The target is a bacterial DM2 domain-containing protein: MAAKKKSRKSAAKKKGGAKRKPNAAFMKPMQPSAALGAVIGGNPMPRTEVTKKIWGYIKRNGLQDSKNRRMINADDKLKEVFGGKRQVSMFEMTKLVNKHLK

The starting nanobody, numbered sequentially along its chain, is: EVQLVESGGGVVQPGRSLRLSCAASGFNFSDFILHWVRQAPGKGLEWIGNILFEDETFYNPSLKSLVTISRDDSTNTLYLQMNSLRAEDTAIYYCARSFWFFGFESLPDDPFAYWGKGTLVTVSS

A model of the two together, with the target as the first chain:
Amino acid sequence: MAAKKKSRKSAAKKKGGAKRKPNAAFMKPMQPSAALGAVIGGNPMPRTEVTKKIWGYIKRNGLQDSKNRRMINADDKLKEVFGGKRQVSMFEMTKLVNKHLK
Amino acid sequence: EVQLVESGGGVVQPGRSLRLSCAASGFNFSDFILHWVRQAPGKGLEWIGNILFEDETFYNPSLKSLVTISRDDSTNTLYLQMNSLRAEDTAIYYCARSFWFFGFESLPDDPFAYWGKGTLVTVSS
Repeated sequence: MAAKKKSRKSAAKKKGGAKRKPNAAFMKPMQPSAALGAVIGGNPMPRTEVTKKIWGYIKRNGLQDSKNRRMINADDKLKEVFGGKRQVSMFEMTKLVNKHLK
Repeated sequence: EVQLVESGGGVVQPGRSLRLSCAASGFNFSDFILHWVRQAPGKGLEWIGNILFEDETFYNPSLKSLVTISRDDSTNTLYLQMNSLRAEDTAIYYCARSFWFFGFESLPDDPFAYWGKGTLVTVSS
């Protein structure tokens, strides 16, 4: 049963990242900065909630670029979070938002 | 307990279509960003695409015309529709849950909190 052995070995190789329980740091509530708090609220929350709230803010305020939907056009509040940038990719936004969590 | 289980893999002929499924338990799909990734024999991980909270999807540009990602929140199931399959699409296909919008380029060595076990797709005549 070589396929079963390979499958079990593959699962064992994954144990360092995603095996039994979620990474505690992934689910740990994080404190937003004042700038980020102005967008999503200042209460501590996990990164998944931060992402969900900022996406909701973007959709509610029409900040997704109409031609390239991977790009976010900052309003005044998000510009503060984006370090003064007026447009960032969704990937770059995730990195910038992460800097506003402690 | 969080689990992701892929299914629907198998041997298919070139040019055919295949739909893969990823059944989730222990969490609500609507609360996370979900991805499909694949690993061809002897190759690194290749990101296929994702689906966001309001069903907006993003795809690897090299695969965009060949794949469609969807989900059914009532059954907590993520889908990958693949069309016009070629031998180079032979791979283990995984679904994954994360807080990242997309991409692997700047992620740590373990970019996703949870992965499925994978389902093998072999495209062979």

All structures and binding effects described here are computed predictions, not laboratory measurements.

## Design 1: E54F, F58E

These mutations swap a glutamate and a phenylalanine in CDR2. The starting nanobody, our first baseline, has no reliable placement on the target, so its contacts are unknown. The swap is predicted to be deleterious. Placement remains uncertain, leaving no contacts to explain why.

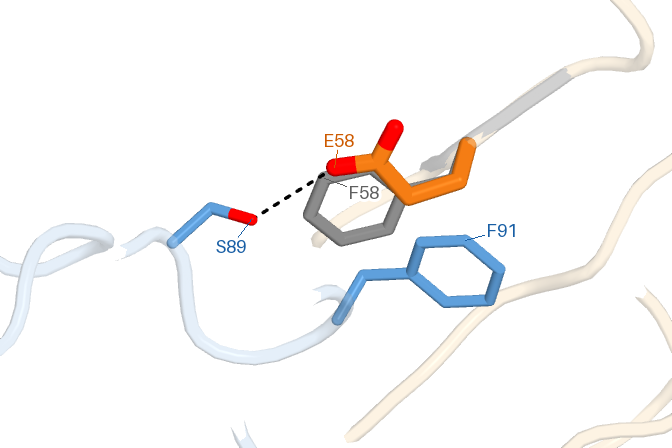
F58E near target Ser89 and Phe91, with the old binder overlaid on the new pose (old side chain gray, new orange, target blue). The close-ups each come from a single predicted structure, whose polar contacts are dashed; the text goes by what most predictions agree on, which may be fewer bonds.

## Design 2: F99I, D110E

In CDR3, Phe99 becomes aliphatic and Asp110 lengthens; neither has known partners. The pair is predicted to be neutral and is not kept. Ile99 lies against target Phe26, Arg47 and Thr48, while Glu110 finds no lasting partner. Plausible contacts alone do not guarantee improvement.

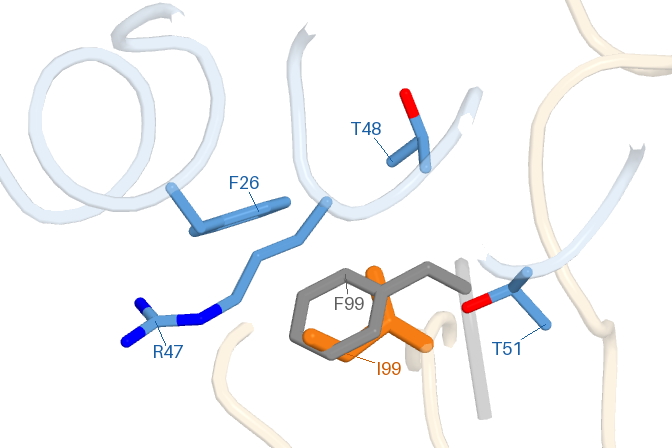
F99I beside target Phe26, Arg47, Thr48 and Thr51.

## Design 3: F53V, F112Y

Phe53 in CDR2 shrinks and Phe112 in CDR3 gains a hydroxyl, again with no contacts to guide us. The modelled interaction gets weaker. Without a dependable pose, neither mutation can be blamed.

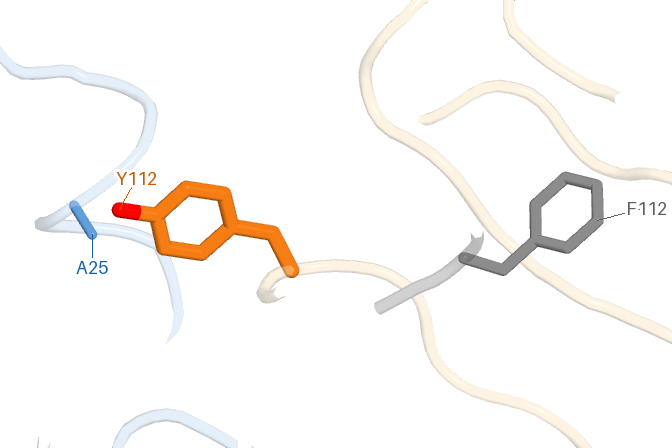
F112Y near target Ala25, with the old binder overlaid on the new pose.

## Design 4: F53I, Y59G

Two aromatic rings leave the starting CDR2. This is predicted to destabilize the complex. Lost hydrophobic surface could matter, but the binding geometry is too uncertain to tell.

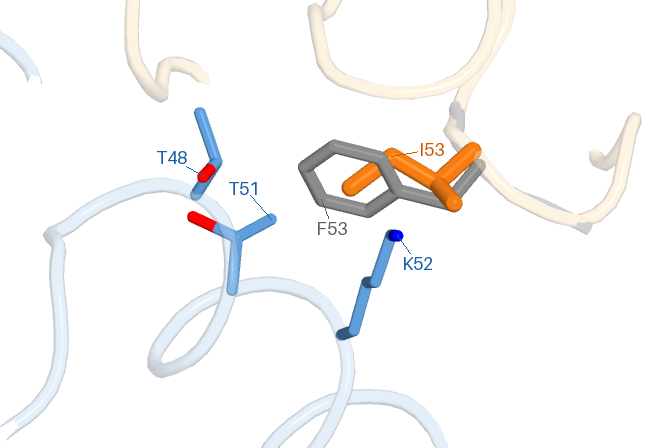
F53I near target Thr48, Thr51 and Lys52, with the old binder overlaid on the new pose.

## Design 5: F32L, L52M, F58D

CDR1 loses a ring, while CDR2 gains a flexible methionine and trades a ring for an acid. The combination is predicted to be deleterious relative to the start. No trustworthy pose emerges to explain it.

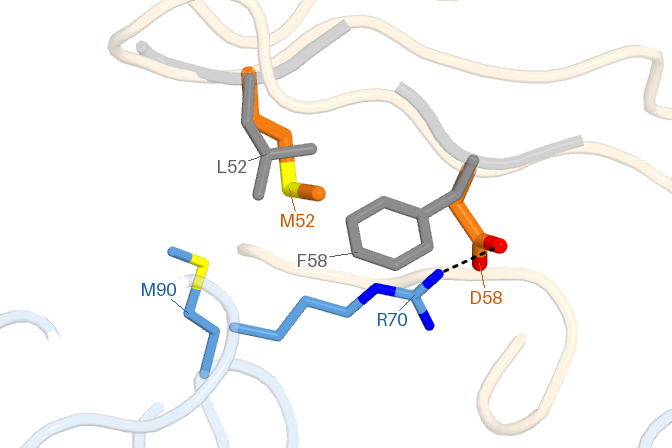
F58D and L52M near target Arg70 and Met90, with the old binder overlaid on the new pose.

## Design 6: D109E, A113G

In the starting CDR3, Asp109 lengthens and Ala113 loses its methyl group. The modelled interaction gets stronger, and this design becomes the baseline. Glu109 rests against target Lys9, and Gly113 grazes target Arg20, Asn23 and Phe26. Either longer reach or a freer backbone may help the loop settle.

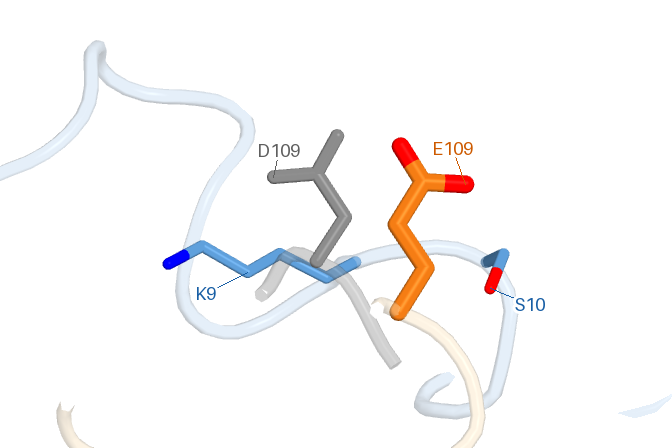
D109E beside target Lys9 and Ser10.

## Design 7: E56R, W100F, G113A

Glu56 in CDR2 forms salt bridges with target Lys59 and Arg69, hydrogen-bonds to Gln64 and leans on Trp55. In CDR3, Trp100 packs against target Arg47 and Thr94, while Gly113 makes only glancing contacts.

The mutations are predicted to destabilize the complex greatly, and the pose becomes unreliable. Placing arginine between two positive target residues is a likely cause, although the CDR3 mutations may contribute.

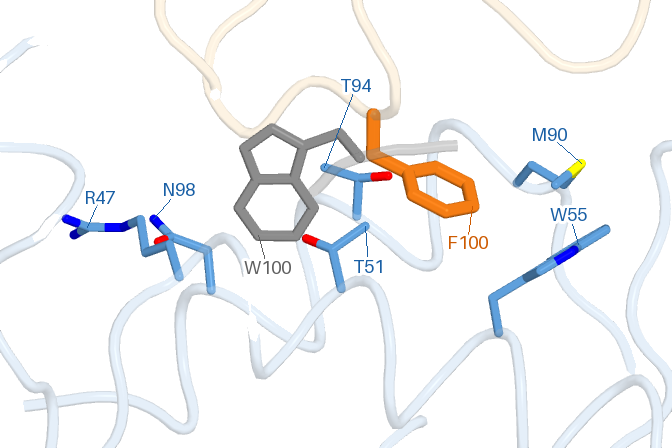
W100F with target Arg47, Thr51, Trp55, Met90, Thr94 and Asn98.

## Design 8: L52F, W100G

Leu52 in CDR2, which touches target Trp55, grows larger. Binder Trp100 loses the side chain that meets target Arg47 and Thr94. The modelled interaction gets weaker, with no clear placement. Crowding at position 52 or lost packing at 100 could be responsible.

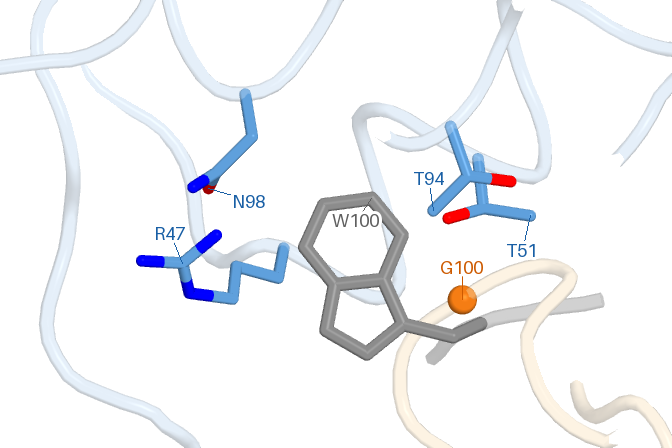
W100G with target Arg47, Thr51, Thr94 and Asn98.

## Design 9: E54D, W100G, F112E

Binder Trp100 is again removed from target Arg47 and Thr94. Also mutated are Glu54 in CDR2, which only brushes target Lys59, and Phe112 in CDR3, which skims target Phe26. This set is predicted to stabilize the complex greatly and becomes the baseline.

The nanobody repositions. Asp54 forms a salt bridge with target Lys59 and both packs against and hydrogen-bonds to Trp55. Glu112 lies against target Phe26, and Gly100 grazes target Thr94. Binder Glu56 and Tyr114 lose their packing with target Trp55 and Arg20, respectively. The shorter acid may fit its site better, though its effect is not isolated. W100G is evidently tolerated here, casting suspicion on L52F in design 8.

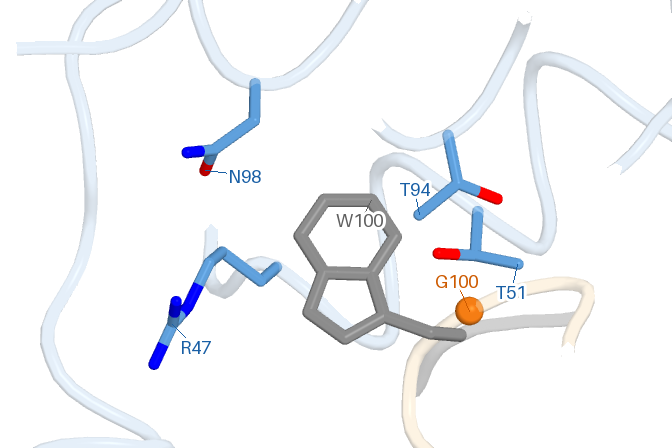
W100G beside target Arg47, Thr51, Thr94 and Asn98.

## Design 10: Y59V, F101Y, F104I

Tyr59 in CDR2 makes a backbone hydrogen bond with target Arg70, which CDR3's Phe104 also touches. Binder Phe101 nestles among target Thr51, Trp55, Met90 and Met93, with a backbone hydrogen bond to Thr94.

The modelled interaction gets much weaker. In an altered pose, Val59 and Ile104 disengage, and Tyr101 moves to target Thr94 and Asn98, hydrogen-bonding to the latter. Its hydroxyl may suit the largely nonpolar pocket poorly, and the lost Arg70 contacts may add to the cost.

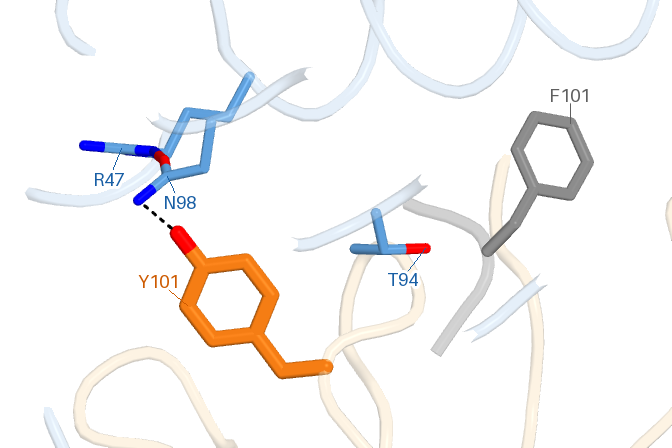
F101Y near target Arg47, Thr94 and Asn98, with the old binder overlaid on the new pose.

## Design 11: S30Y, G100P, E105K

Ser30 in CDR1 has a backbone hydrogen bond with target Lys52. In CDR3, Gly100 grazes target Thr94 and Glu105 rests on target Phe91. The mutations are predicted to be strongly deleterious, and no reliable pose remains. Proline may restrict the loop, while lysine adds positive charge facing an already basic target.

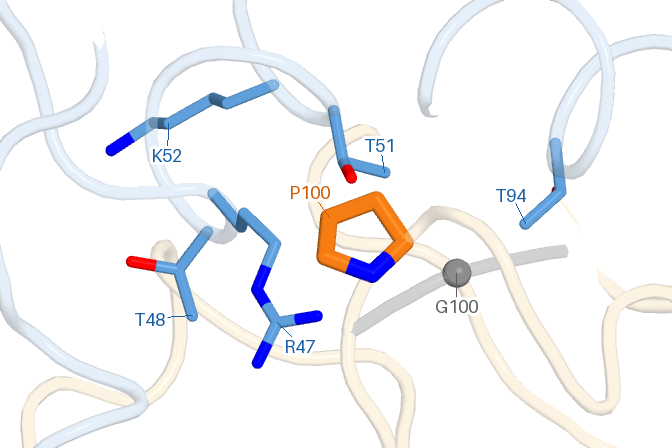
G100P overlaid on the earlier pose, near target Arg47, Thr48, Thr51, Lys52 and Thr94.

## Design 12: F99V, E109D

In CDR3, Phe99 contacts target Phe26 and Arg47 and makes a backbone hydrogen bond with Thr51. Glu109, now scarcely reaching target Lys9, reverts to aspartate. The modelled interaction gets much stronger, giving a new baseline.

The pose adjusts: Val99 keeps the backbone bond and sits against target Arg47 and Thr48, and binder Asp31 gains packing with Thr48. Asp109 has no steady partner. The compact valine plausibly lets CDR1 approach this helix, though the reversion may also help.

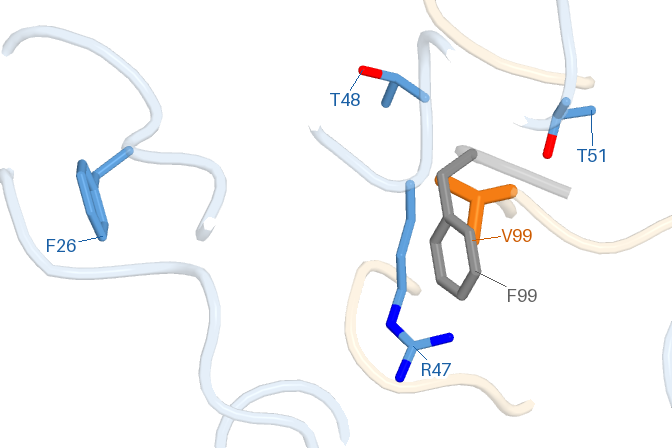
F99V beside target Phe26, Arg47, Thr48 and Thr51.

## Design 13: F53Y, F101W, P111W

Three binder residues grow. Phe53 lies across target Thr51, Lys52 and Trp55; Phe101 fills its nonpolar pocket; and Pro111 in CDR3 brushes target Arg47. The set is predicted to destabilize the complex severely.

Tyr53 keeps the same partners, but Trp101 leaves the pocket and only grazes target Thr94. The shifted binder gains packing at target Phe26 and Arg20 while losing some at Thr48 and Phe91. Tryptophan is probably too bulky for the pocket.

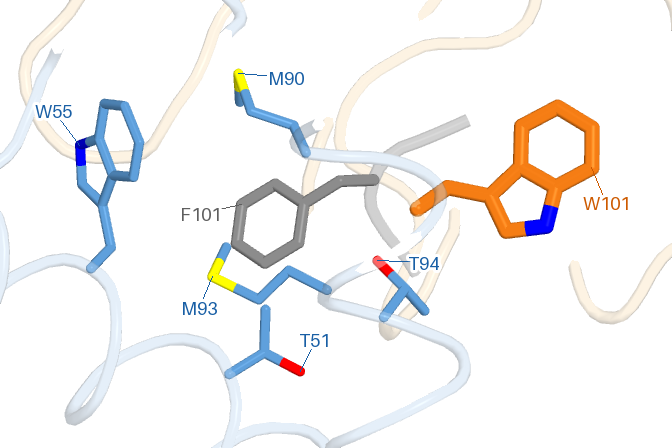
F101W with target Thr51, Trp55, Met90, Met93 and Thr94.

## Design 14: G100I, G113N

Two CDR3 glycines acquire side chains. Gly100 lightly touches target Thr94, while Gly113 has no consistent contact. The pair is predicted to be strongly deleterious. As the pose changes, Ile100 packs against target Thr94 and Glu112 against target Phe26, but binder Asp31 loses its packing with target Thr48. One or both glycines may permit a loop shape worth more than the added contacts.

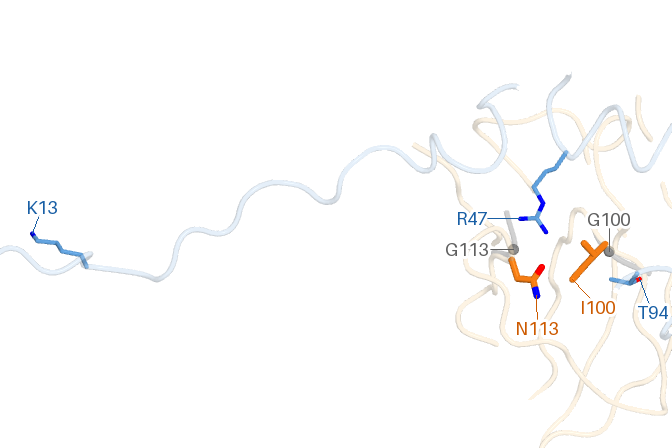
G100I and G113N with target Lys13, Arg47 and Thr94.

## Design 15: D31G, F58W, E105A

Asp31 in CDR1 touches target Thr48 and forms a salt bridge with Lys52. Phe58 in CDR2 meets target Arg69, Arg70 and Met90, and Glu105 in CDR3 meets target Phe91.

The modelled interaction becomes far weaker. Trp58 retains its partners in a shifted pose, but Gly31 loses the salt bridge and Ala105 disengages. Removing the two acids therefore seems the likelier cost.

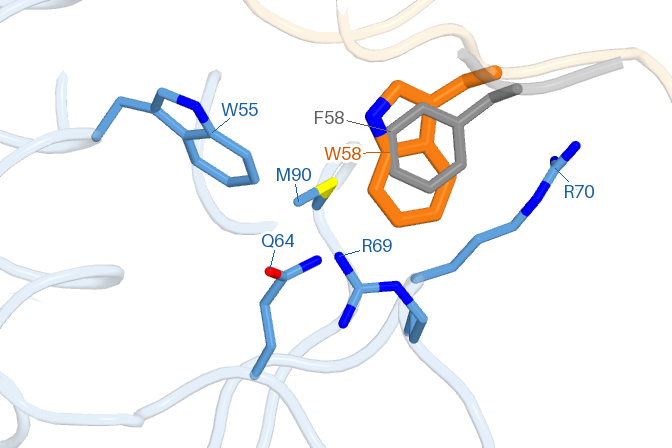
F58W with target Trp55, Gln64, Arg69, Arg70 and Met90.

## Design 16: F32T, Y114E

Phe32 in CDR1 rests on target Thr48, and Tyr114 in CDR3 skims target Ser10. Mutating them is predicted to destabilize the complex greatly.

Thr32 loses contact, while Glu114 meets target Phe26 and hydrogen-bonds to the backbone of Asn23. The binder moves, giving up Asp31's packing with target Thr48 and Asp54's contacts with target Trp55. New packing around target Phe26 apparently cannot make up for these losses.

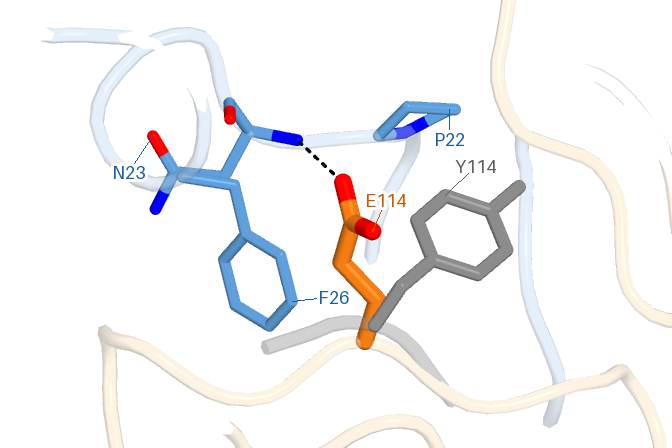
Y114E near target Pro22, Asn23 and Phe26, with the old binder overlaid on the new pose.

## What the target wants

Design 12 is the best overall, with a much stronger predicted interaction than the start. It carries E54D, F99V, W100G, F112E and A113G: EVQLVESGGGVVQPGRSLRLSCAASGFNFSDFILHWVRQAPGKGLEWIGNILFDDETFYNPSLKSLVTISRDDSTNTLYLQMNSLRAEDTAIYYCARSVGFFGFESLPDDPEGYWGKGTLVTVSS

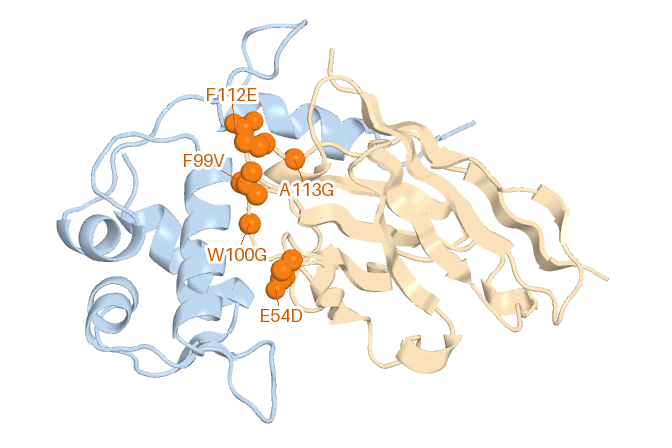
The final complex, with the target pale blue, the binder pale orange and mutated side chains as orange spheres.

The predictions favor acidic binder residues facing the target's positive charges: Asp31 opposite Lys52, Asp54 opposite Lys59, and Glu56 opposite Lys59 and Arg69.

They also favor closely fitted hydrophobic side chains. Binder Phe101 occupies the pocket formed by target Thr51, Trp55, Met90 and Met93. Binder Leu52 and Phe53 flank target Trp55, Phe32 and a compact Val99 cover target Thr48, and Phe58 lies against target Arg69, Arg70 and Met90. Binder Phe102, Glu105 and Ser106 gather around target Phe91, while glycines at 100 and 113 may help CDR3 fit.

Because mutations always come in groups, individual rules remain inferences. Still, the predictions argue against removing or reversing the interface acids, enlarging Phe101, stiffening CDR3, or gaining contacts around target Phe26 at the expense of the helix running from Arg47 to Lys59.